Interviewer: The target is a histidine phosphatase family protein from an unclassified Oleiphilus.
Target sequence: MKASTFDLIRHGEPVGGQLLRGSQDDPLSDLGWQQMHDSVGGHKPWTRIVTSPLSRCQAFANKLGEDLSLCVDINPMFREISFGEWEGKSVKELMKHDPKALRNYWEDPDNHAPQGSERMSDFIQRIHTAWEALVLEYQTEHTLLVCHGGVIRAILTHVLGMPSDRLWNIDVPYANVSRLAYHHFPDGGHTAQLKFHQARFSQD
Starting binder, a minibinder: SSDDKIAALNRLLAELVALLREKGIARKYAIMVREYLRPDYDADDRIEALAIMIDVAADDLEDDPEAMRVLRDLSDRADRLR

Computed backbone of the complex, before any changes:
Amino acid sequence: MKASTFDLIRHGEPVGGQLLRGSQDDPLSDLGWQQMHDSVGGHKPWTRIVTSPLSRCQAFANKLGEDLSLCVDINPMFREISFGEWEGKSVKELMKHDPKALRNYWEDPDNHAPQGSERMSDFIQRIHTAWEALVLEYQTEHTLLVCHGGVIRAILTHVLGMPSDRLWNIDVPYANVSRLAYHHFPDGGHTAQLKFHQARFSQD
Amino acid sequence: SSDDKIAALNRLLAELVALLREKGIARKYAIMVREYLRPDYDADDRIEALAIMIDVAADDLEDDPEAMRVLRDLSDRADRLR
């Protein structure tokens, strides 16, 4: 029986604040860098780093990999859901200018997504497939995945057996850290536990 | 005071959400309710968000005279808080 650990970290705040970004490739802000450094702290258990290709994830992953002398695997399957024509807009802006489009998307994201966006069901399947492949590959490692709010929601709903239309019930703030513990059996099966989600209680 | 105004707006939101829940359509408003509830939203932001939600609800419930009476009352009360 093998054991592995997976830590998930959401990128910190990008330049431009809270927007529907998807594939829009804004870098981390100074605040975003600080948020991620604070979440990592002196914690250095990782033997692998995997990252979304987007700059707001990859930049931190590369810096951390240099500091820890670890290779960083860029995995395009962990990129955020594309929002198409909504990319670069805030929810506040969409409420003001097209609230019915926002309401319709929330009701049925596969059939009311903006032009050029990724369908929610396709995104969820992409993340589930990528996650299961990652779990099979790193059965004895402590892996850090540097990724996005939507990706973390999709992973956690999958691992916890939640209906996928409940992924928004999971809050994932900037630089959120989560830990999943896996046990792998000789028959190829595995079991998982969520050890923690979000920042720990204040200290001192 | 500002705290009194926000408390009044929150009561209007609660009445709107209760109507939406009664009509079985509350879930599709969840993103807009969450936006209203942001900690950095002031009273003006909340009034605007509430007015938008009321307008969208009026579109959804246009064939329901009782719902439309409630929505008009909520709209009038929100306008008085501007």
């Amino acid at each position: 029986m093998k054991a592995s650990t997976f830590d998930l970290i959401r990128h910190g705040e990008p330049v431009g604040g809270q927007l529907l970004r998807g594939s829009q490739d804004d870098p981390l802000s100074d605040l975003g860098w600080q948020q991620m450094h604070d979440s990592v702290g002196g914690h250095k258990p990782w033997t692998r780093i995997v990252t979304s290709p987007l700059s707001r994830c990859q930049a931190f992953a590369n810096k951390l990999g240099e500091d820890l002398s670890l290779c960083v695997d860029i995995n395009p399957m962990f990129r955020e859901i594309s929002f198409g024509e909504w990319e670069g807009k805030s929810v506040k802006e969409l409420m003001k200018h097209d609230p019915k489009a926002l309401r319709n998307y929330w009701e049925d994201p596969d059939n009311h997504a903006p032009q050029g966006s990724e369908r929610m069901s396709d995104f969820i399947q992409r993340i589930h497939t990528a996650w299961e492949a990652l779990v099979l590959e790193y059965q004895t490692e402590h892996t850090l995945l540097v990724c996005h709010g939507g990706v973390i929601r999709a992973i956690l709903t999958h691992v916890l057996g939640m209906p996928s239309d409940r992924l928004w019930n999971i809050d994932v703030p900037y630089a959120n850290v989560s830990r999943l513990a896996y046990h792998h059996f000789p028959d190829g099966g595995h079991t998982a536990q969520l050890k923690f989600h979000q920042a720990r209680f204040s200290q001192d | 005071s500002s705290d009194d105004k926000i408390a009044a707006l929150n009561r209007l939101l609660a009445e709107l959400v209760a109507l939406l829940r009664e009509k079985g359509i509350a879930r599709k408003y969840a993103i807009m309710v969450r936006e209203y509830l942001r900690p950095d939203y002031d009273a003006d932001d909340r009034i605007e968000a509430l007015a938008i939600m009321i307008d969208v609800a009026a579109d959804d419930l246009e064939d329901d005279p009782e719902a439309m009476r409630v929505l008009r009352d909520l709209s009038d009360r929100a306008d008085r808080l501007r």
The structures and outcomes discussed here are all computed, read from how a prediction model scores the interface, and no experiment has confirmed them.

Interviewer: The first candidate carries one substitution, D45Q, in the binder's third helix. Does it make this binder a better binder?

Designer: No, a worse one, by prediction. Asp45 forms a salt bridge with the target's Lys92. Gln45 is left with only a faint contact there. The likely reason is charge: glutamine is polar but neutral, so it can't pair with a lysine as an acid does. The starting design remains the best design so far.

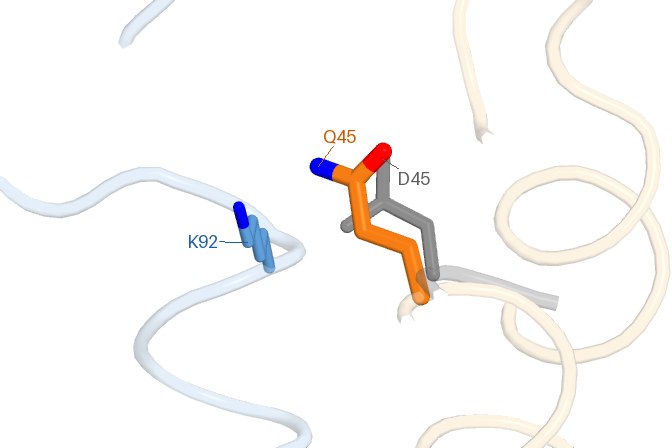
D45Q in close-up, with the old side chain in gray, the new one in orange and the target's Lys92 in blue. Dashes in these pictures mark polar contacts in a single prediction; the text follows the consensus of the predictions, so the two can differ.

Interviewer: The next candidate joins I31G + I52L, one substitution in helix 2 and one in helix 3. Would the pair help or hurt the interaction with the target?

Designer: Hurt, and badly, the model predicts. Ile31 sits against the target's Val91, Leu102 and Trp106, while Ile52 covers Met95 and Pro99. The variant's predicted pose is too uncertain to read new contacts from. Glycine has no side chain to fill a greasy site, which may be part of it, but the pair can't be split. The starting design stands.

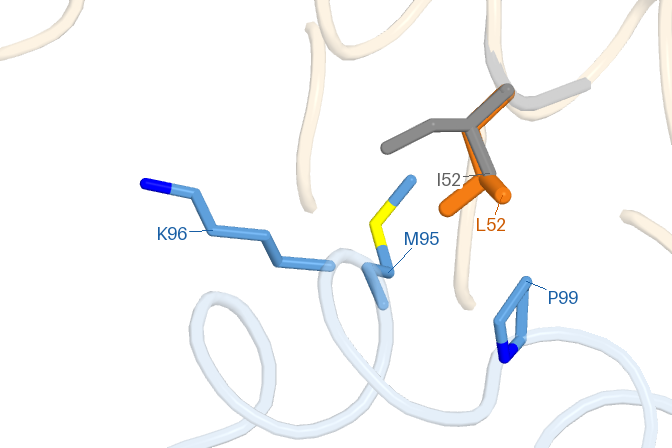
I52L, laid onto the earlier design's pose, near the target's Met95, Lys96 and Pro99.

Interviewer: Now R27N + D45I, again across helices 2 and 3. Can this variant out-bind the best design so far?

Designer: No, it is expected to fall far short. Arg27 only grazes the target's Trp106 and Glu107, whereas Asp45 holds the salt bridge to Lys92. The variant isn't placed reliably on the target, so its own contacts are unknown. Isoleucine carries no charge to offer Lys92, a plausible contributor, though Asn27 came along too. Nothing is carried forward.

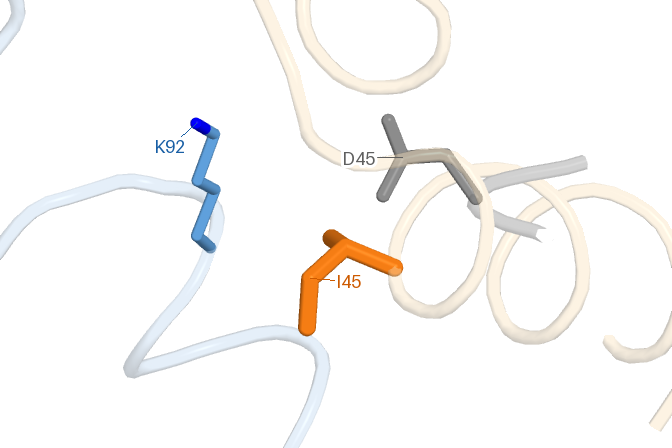
D45I beside the target's Lys92.

Interviewer: K28P is a single substitution in helix 2. If we make it, do we lose affinity?

Designer: No, we gain it, according to the prediction. Lys28 lies along the target's Arg103 and Glu107, bridging to the glutamate but also sitting close to the like-charged arginine. Pro28 still rests against both residues, without the salt bridge. Perhaps relief from the repulsion near Arg103 is worth more than the lost bridge. K28P becomes the best design so far, and later substitutions build on it.

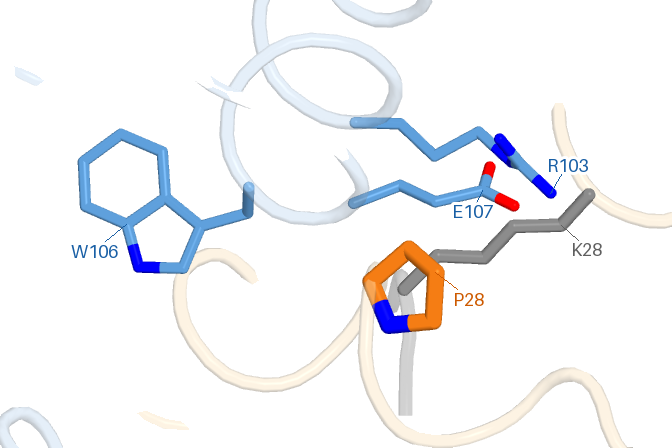
K28P with the target's Arg103, Trp106 and Glu107.

Interviewer: On that new background comes E35W + I52K. Does the pair make this binder a better binder?

Designer: No, a much worse one in the model's ranking. Glu35, in helix 2, lies against the target's Val91, Lys92 and Met95, and Ile52 covers Met95 and Pro99. With both replaced, the model no longer settles on a dependable pose. Lys52 would put a positive charge where a greasy side chain had been, close to the target's own lysines, which probably doesn't help. Trp35's share is unknown. The K28P design stays in front.

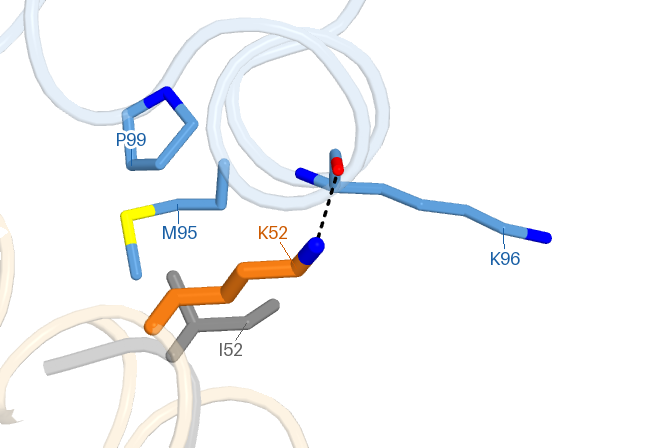
I52K near the target's Met95, Lys96 and Pro99.

Interviewer: Position 52 again, this time alone: I52V. Would it help or hurt the interaction with the target?

Designer: Neither, really; the two are predicted to be about level. Val52 still covers the target's Met95 and Pro99, as Ile52 does. Elsewhere, the salt bridge from the binder's Glu48 to the target's Lys96 disappears. Valine is only slightly smaller and just as greasy, which may be why so little changes. A tie doesn't displace the best design so far, so Ile52 stays.

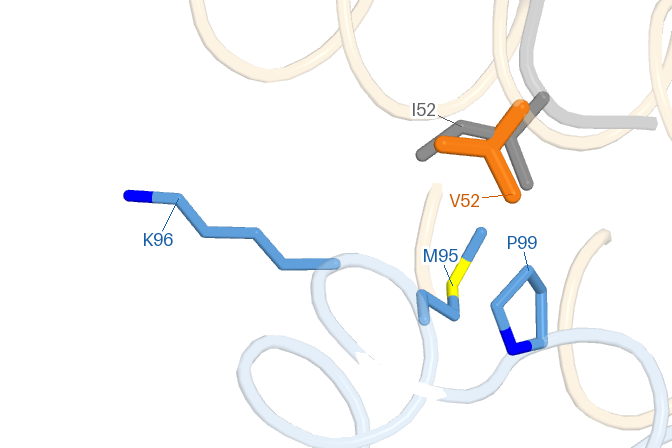
I52V with the target's Met95, Lys96 and Pro99.

Interviewer: Two acids in helix 3 change together in E48N + D59E. Can that variant out-bind the best design so far?

Designer: No, it ties, as far as the model can tell. Glu48 forms a salt bridge with the target's Lys96, and Asp59 forms one with Lys100. Asn48 has no lasting contact with the target, and Glu59 only brushes Lys100. Two bridges go at little predicted cost, so these pairings may contribute less than they appear to, perhaps because they sit in water at the rim. The current best is unchanged.

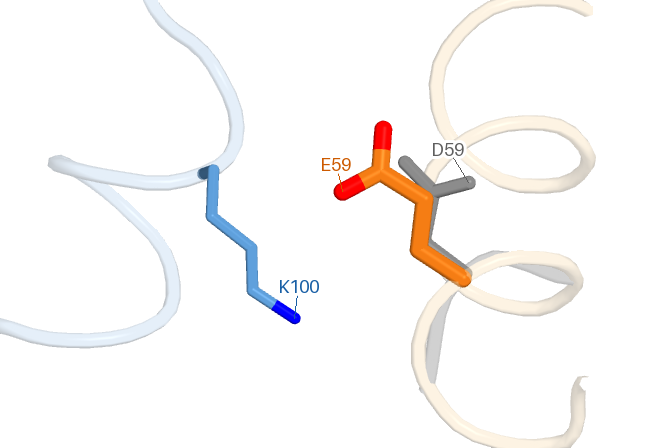
D59E beside the target's Lys100.

Interviewer: I31V + D45K revisits two positions. If we make it, do we lose affinity?

Designer: Yes, predicted affinity falls, and steeply. Ile31 fills the site formed by the target's Val91, Leu102 and Trp106; Asp45 pairs with Lys92. The variant has no trustworthy pose, so what replaces those contacts can't be said. Lys45 would set positive against positive at Lys92, a likely source of trouble, but Val31 isn't cleared by that. The K28P design holds its place.

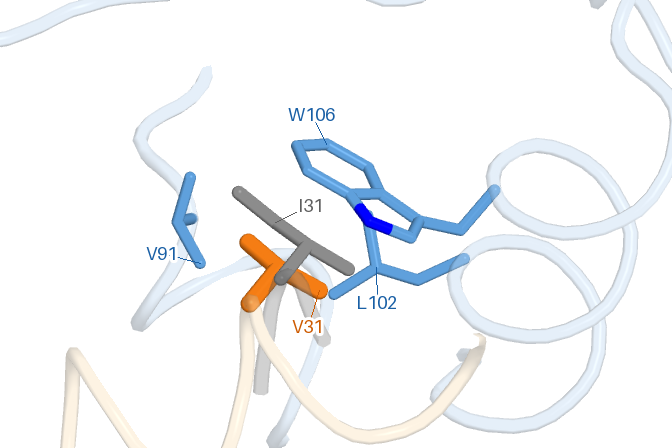
I31V near the target's Val91, Leu102 and Trp106.

Interviewer: Next is P28K + I31L, which puts the original lysine back beside a new leucine. Does it make this binder a better binder?

Designer: No, a worse one, by prediction. Lys28 regains its salt bridge to the target's Glu107 and still touches Arg103. Leu31 reaches the same three residues as Ile31: Val91, Leu102 and Trp106. So the contact list looks no poorer. The return of a positive charge near Arg103 could explain the drop, in line with K28P, though leucine's part isn't separated. Pro28 and Ile31 remain.

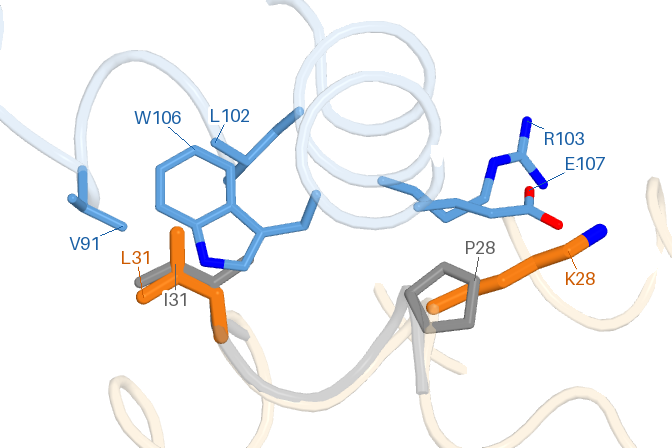
P28K and I31L with the target's Val91, Leu102, Arg103, Trp106 and Glu107.

Interviewer: E35D keeps the negative charge in helix 2 and shortens the side chain. Would it help or hurt the interaction with the target?

Designer: Hurt, the model suggests. Glu35 spans the target's Val91, Lys92 and Met95, but Asp35 reaches only Val91. The salt bridge between the binder's Glu48 and the target's Lys96 is lost too. Since the charge is the same, reach is the likely difference: aspartate is one carbon shorter. The best design so far keeps Glu35.

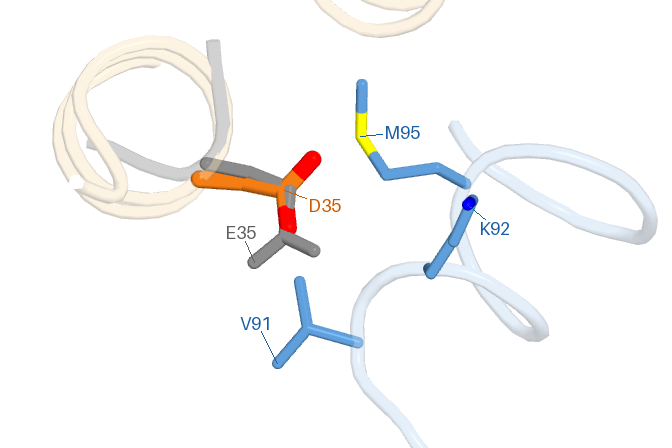
E35D beside the target's Val91, Lys92 and Met95.

Interviewer: R27P + I31L places another proline early in helix 2, along with Leu31. Can this variant out-bind the best design so far?

Designer: No, it is predicted to fall short. Arg27 sits near the like-charged Arg166 of the target, and Pro27 merely skims Trp106. Leu31 still meets Leu102 and Trp106 but loses Val91. Further along, the binder's Val56 and Asp60 both let go of Arg103. Leucine's different shape may fit the Val91 side less well, but the two substitutions can't be told apart. Neither is carried forward.

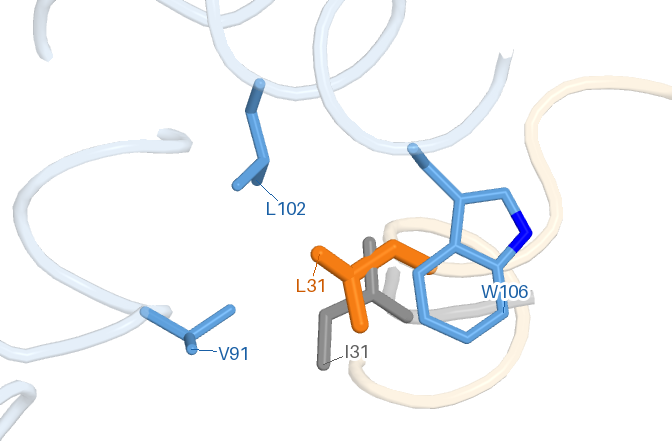
I31L with the target's Val91, Leu102 and Trp106.

Interviewer: S2D + P28K pairs a change in helix 1 with the lysine seen before. If we make it, do we lose affinity?

Designer: Yes, affinity is expected to fall. Residue 2 has no steady contact with the target as either serine or aspartate. Lys28 again bridges to the target's Glu107 while lying against Arg103, where Pro28 had touched both without a charge. With position 2 away from the interface, the lysine is the likelier cause, probably through its charge near Arg103. Proline stays at 28.

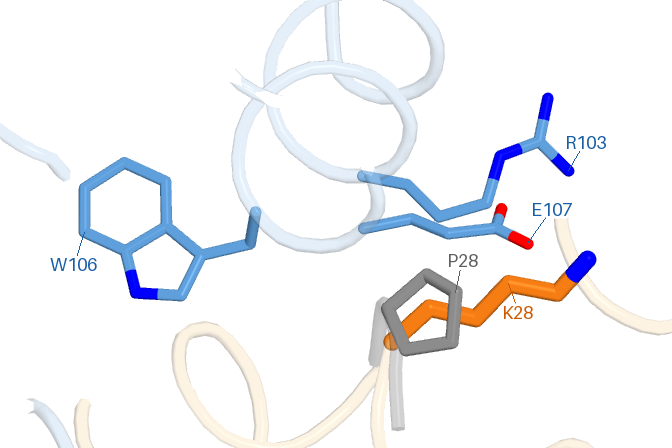
P28K near the target's Arg103, Trp106 and Glu107.

Interviewer: M32Q + D45A replaces a greasy side chain in helix 2 and the acid in helix 3. Does it make this binder a better binder?

Designer: No, a far worse one in the prediction. Met32 lies over the target's Met95 and Arg103. Gln32 still covers Met95 and its side chain hydrogen-bonds to the backbone of Pro99, but it loses Arg103. Ala45 has no steady contact, so the salt bridge to Lys92 is gone. That missing charge probably matters, since D45Q alone also ranked worse; how much Gln32 adds is unclear. The best design so far is untouched.

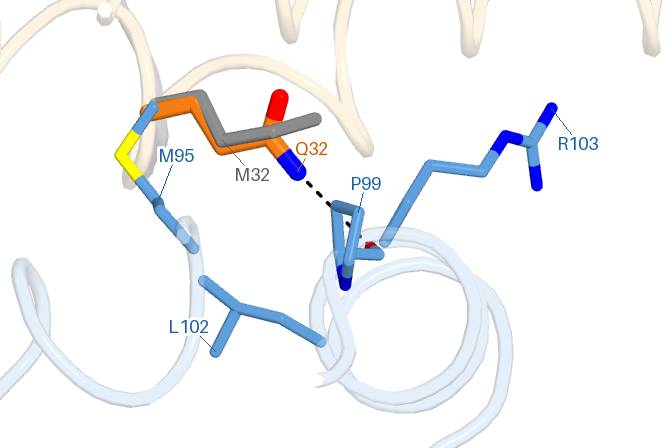
M32Q with the target's Met95, Pro99, Leu102 and Arg103.

Interviewer: R27Y + A49L brings in an aromatic ring and a larger greasy side chain. Would the pair help or hurt the interaction with the target?

Designer: Help, by the model's estimate. Arg27 was near the like-charged Arg166. The side chain of Tyr27 hydrogen-bonds to the backbone of the target's Asp165 and Trp168, and also lies against Arg166 and Trp168. In helix 3, Ala49 only grazed Met95, while Leu49 covers it, and the neighboring Ile52 gains contact with Lys96. Both additions look useful, plausibly because each brings more surface to the target, but their shares are unknown. This pair joins Pro28 in the new best design so far.

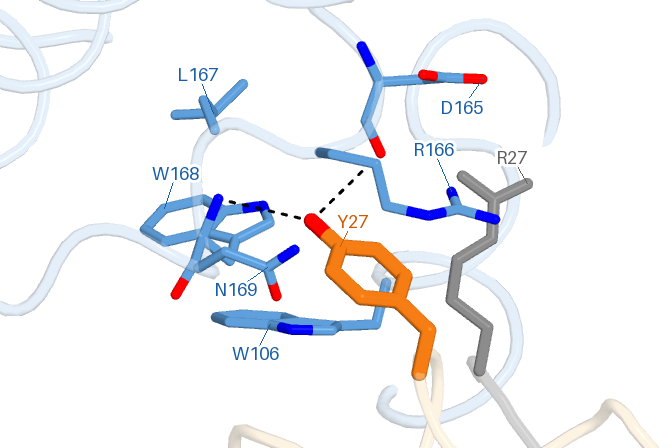
R27Y with the target's Trp106, Asp165, Arg166, Leu167, Trp168 and Asn169.

Interviewer: I31V + L49I makes two modest swaps among greasy residues. Can this variant out-bind the best design so far?

Designer: No, it is predicted to fall short. Val31 still touches the target's Val91, Leu102 and Trp106, and Ile49 still covers Met95. Pro28 gains Trp106, while the binder's Tyr41 loses Lys92. These contacts don't clearly account for the drop. Valine's smaller size may leave the site less well filled, but that is a guess. Ile31 and Leu49 are retained.

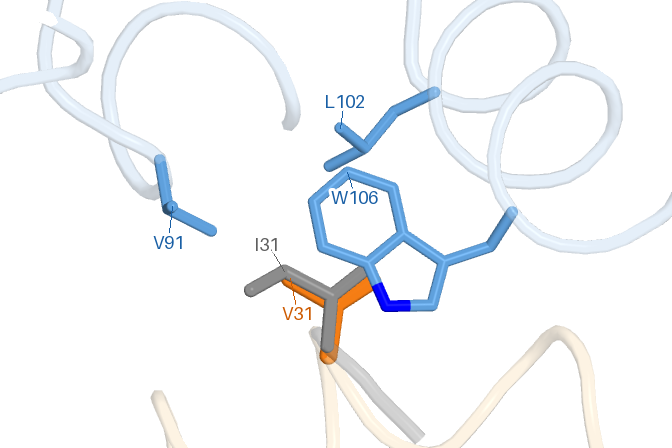
I31V beside the target's Val91, Leu102 and Trp106.

Interviewer: E48W + I52G puts a large ring and a bare glycine close together in helix 3. If we make it, do we lose affinity?

Designer: Yes, a great deal of it, on the model's reckoning. Trp48 still lies against the target's Lys96 but can't form Glu48's salt bridge. Ile52 had covered Met95, Lys96 and Pro99; Gly52 just grazes Pro99. Met32 picks up Pro99 and Val56 picks up Lys100, evidently not enough to compensate. The missing side chain at 52 is a likely cause, though Trp48 may share the blame. The previous best carries on.

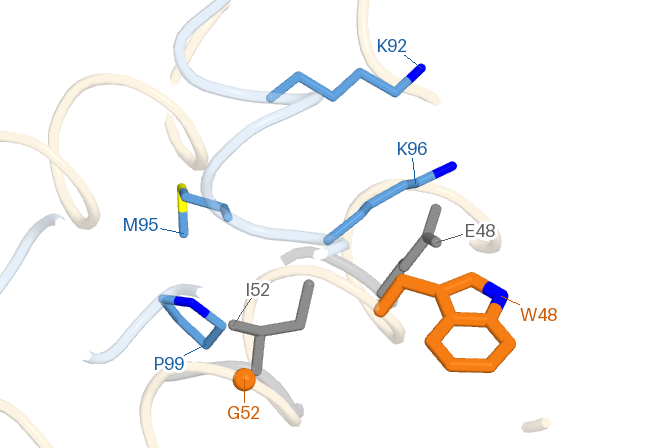
E48W and I52G with the target's Lys92, Met95, Lys96 and Pro99.

Interviewer: Y29A is a single substitution in helix 2. Does it make this binder a better binder?

Designer: No, a worse one, by prediction. Tyr29 lies against the target's Arg103. Ala29 touches both Arg103 and Trp106, and Met32 gains Pro99 and Leu102. Against that, Pro28 loses Arg103 and Glu107, and the binder's Arg34 is no longer near Arg153. Alanine is far smaller than tyrosine, so the helix may settle differently around it. Tyr29 stays.

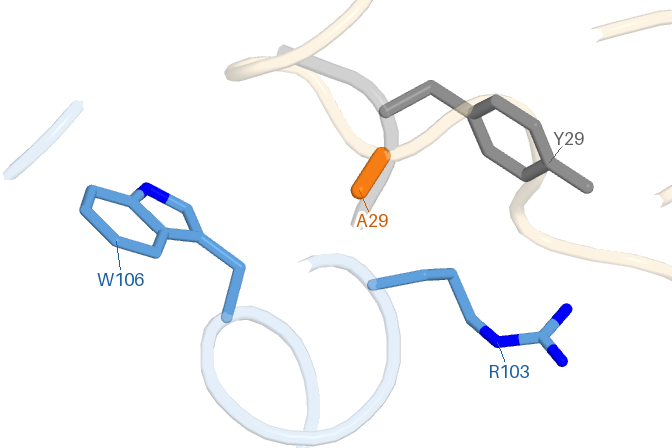
Y29A near the target's Arg103 and Trp106.

Interviewer: A30S + R34K makes two small changes in helix 2. Would they help or hurt the interaction with the target?

Designer: Help, the model predicts. Ala30 had no steady contact, and Ser30 only brushes the target's Trp106. Arg34 sat near the like-charged Arg153; Lys34 is still near it, but now also forms a salt bridge with Asp171. That new pairing of opposite charges is the likelier gain, though Ser30 hasn't been tested apart from it. Both substitutions enter the best design so far.

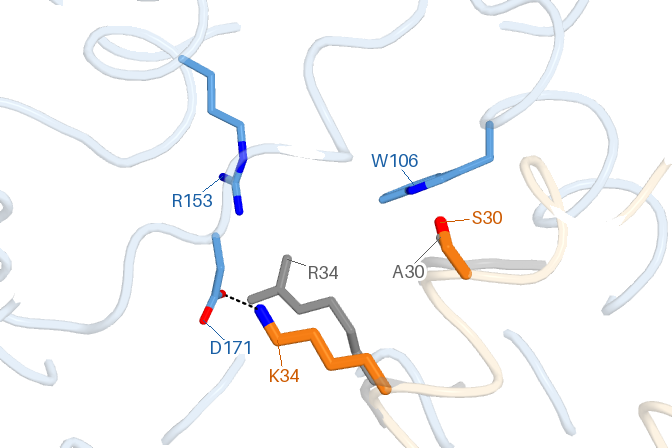
A30S and R34K with the target's Trp106, Arg153 and Asp171.

Interviewer: Where does that leave the sequence?

Designer: This is the overall best, predicted to be far better than the start. It carries R27Y, K28P, A30S, R34K and A49L.
Best design: SSDDKIAALNRLLAELVALLREKGIAYPYSIMVKEYLRPDYDADDRIELLAIMIDVAADDLEDDPEAMRVLRDLSDRADRLR

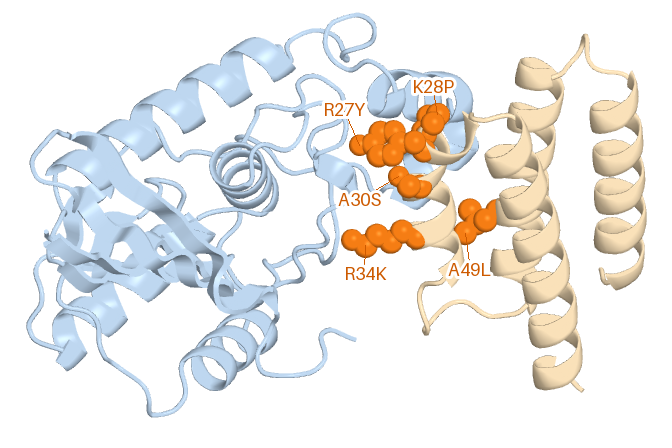
The whole complex, with the target in pale blue, the binder in pale orange and the side chains that differ from the start as orange spheres.

Interviewer: So what does this target want from a binder?

Designer: The predictions favor greasy side chains in the middle and well-placed acids facing the target's lysines. Position 45 wants aspartate for Lys92: glutamine alone ranks worse, and every pair that removes the acid ranks far worse. Position 35 wants glutamate's full length. At 52, isoleucine and valine look interchangeable, while leucine, lysine and glycine appear only in pairs that fail badly. Ile31 outlasts glycine, valine and leucine, but always in pairs, so that preference is less certain. Met32 and Leu49 also look worth keeping, on similarly mixed evidence.

Along the start of helix 2, proline is favored over lysine at 28, and tyrosine over alanine at 29. Tyr27 and Lys34 bring promising contacts with the loops, though each arrived with a partner. The salt bridges from 48 and 59 seem less critical, since weakening both together costs little.

What to avoid is extra positive charge near Arg103 or Lys92, a shortened acid at 35, and glycine where a greasy side chain fills a site. A longer contact list isn't enough by itself: Lys28 has one more salt bridge than Pro28, yet is predicted to bind less well.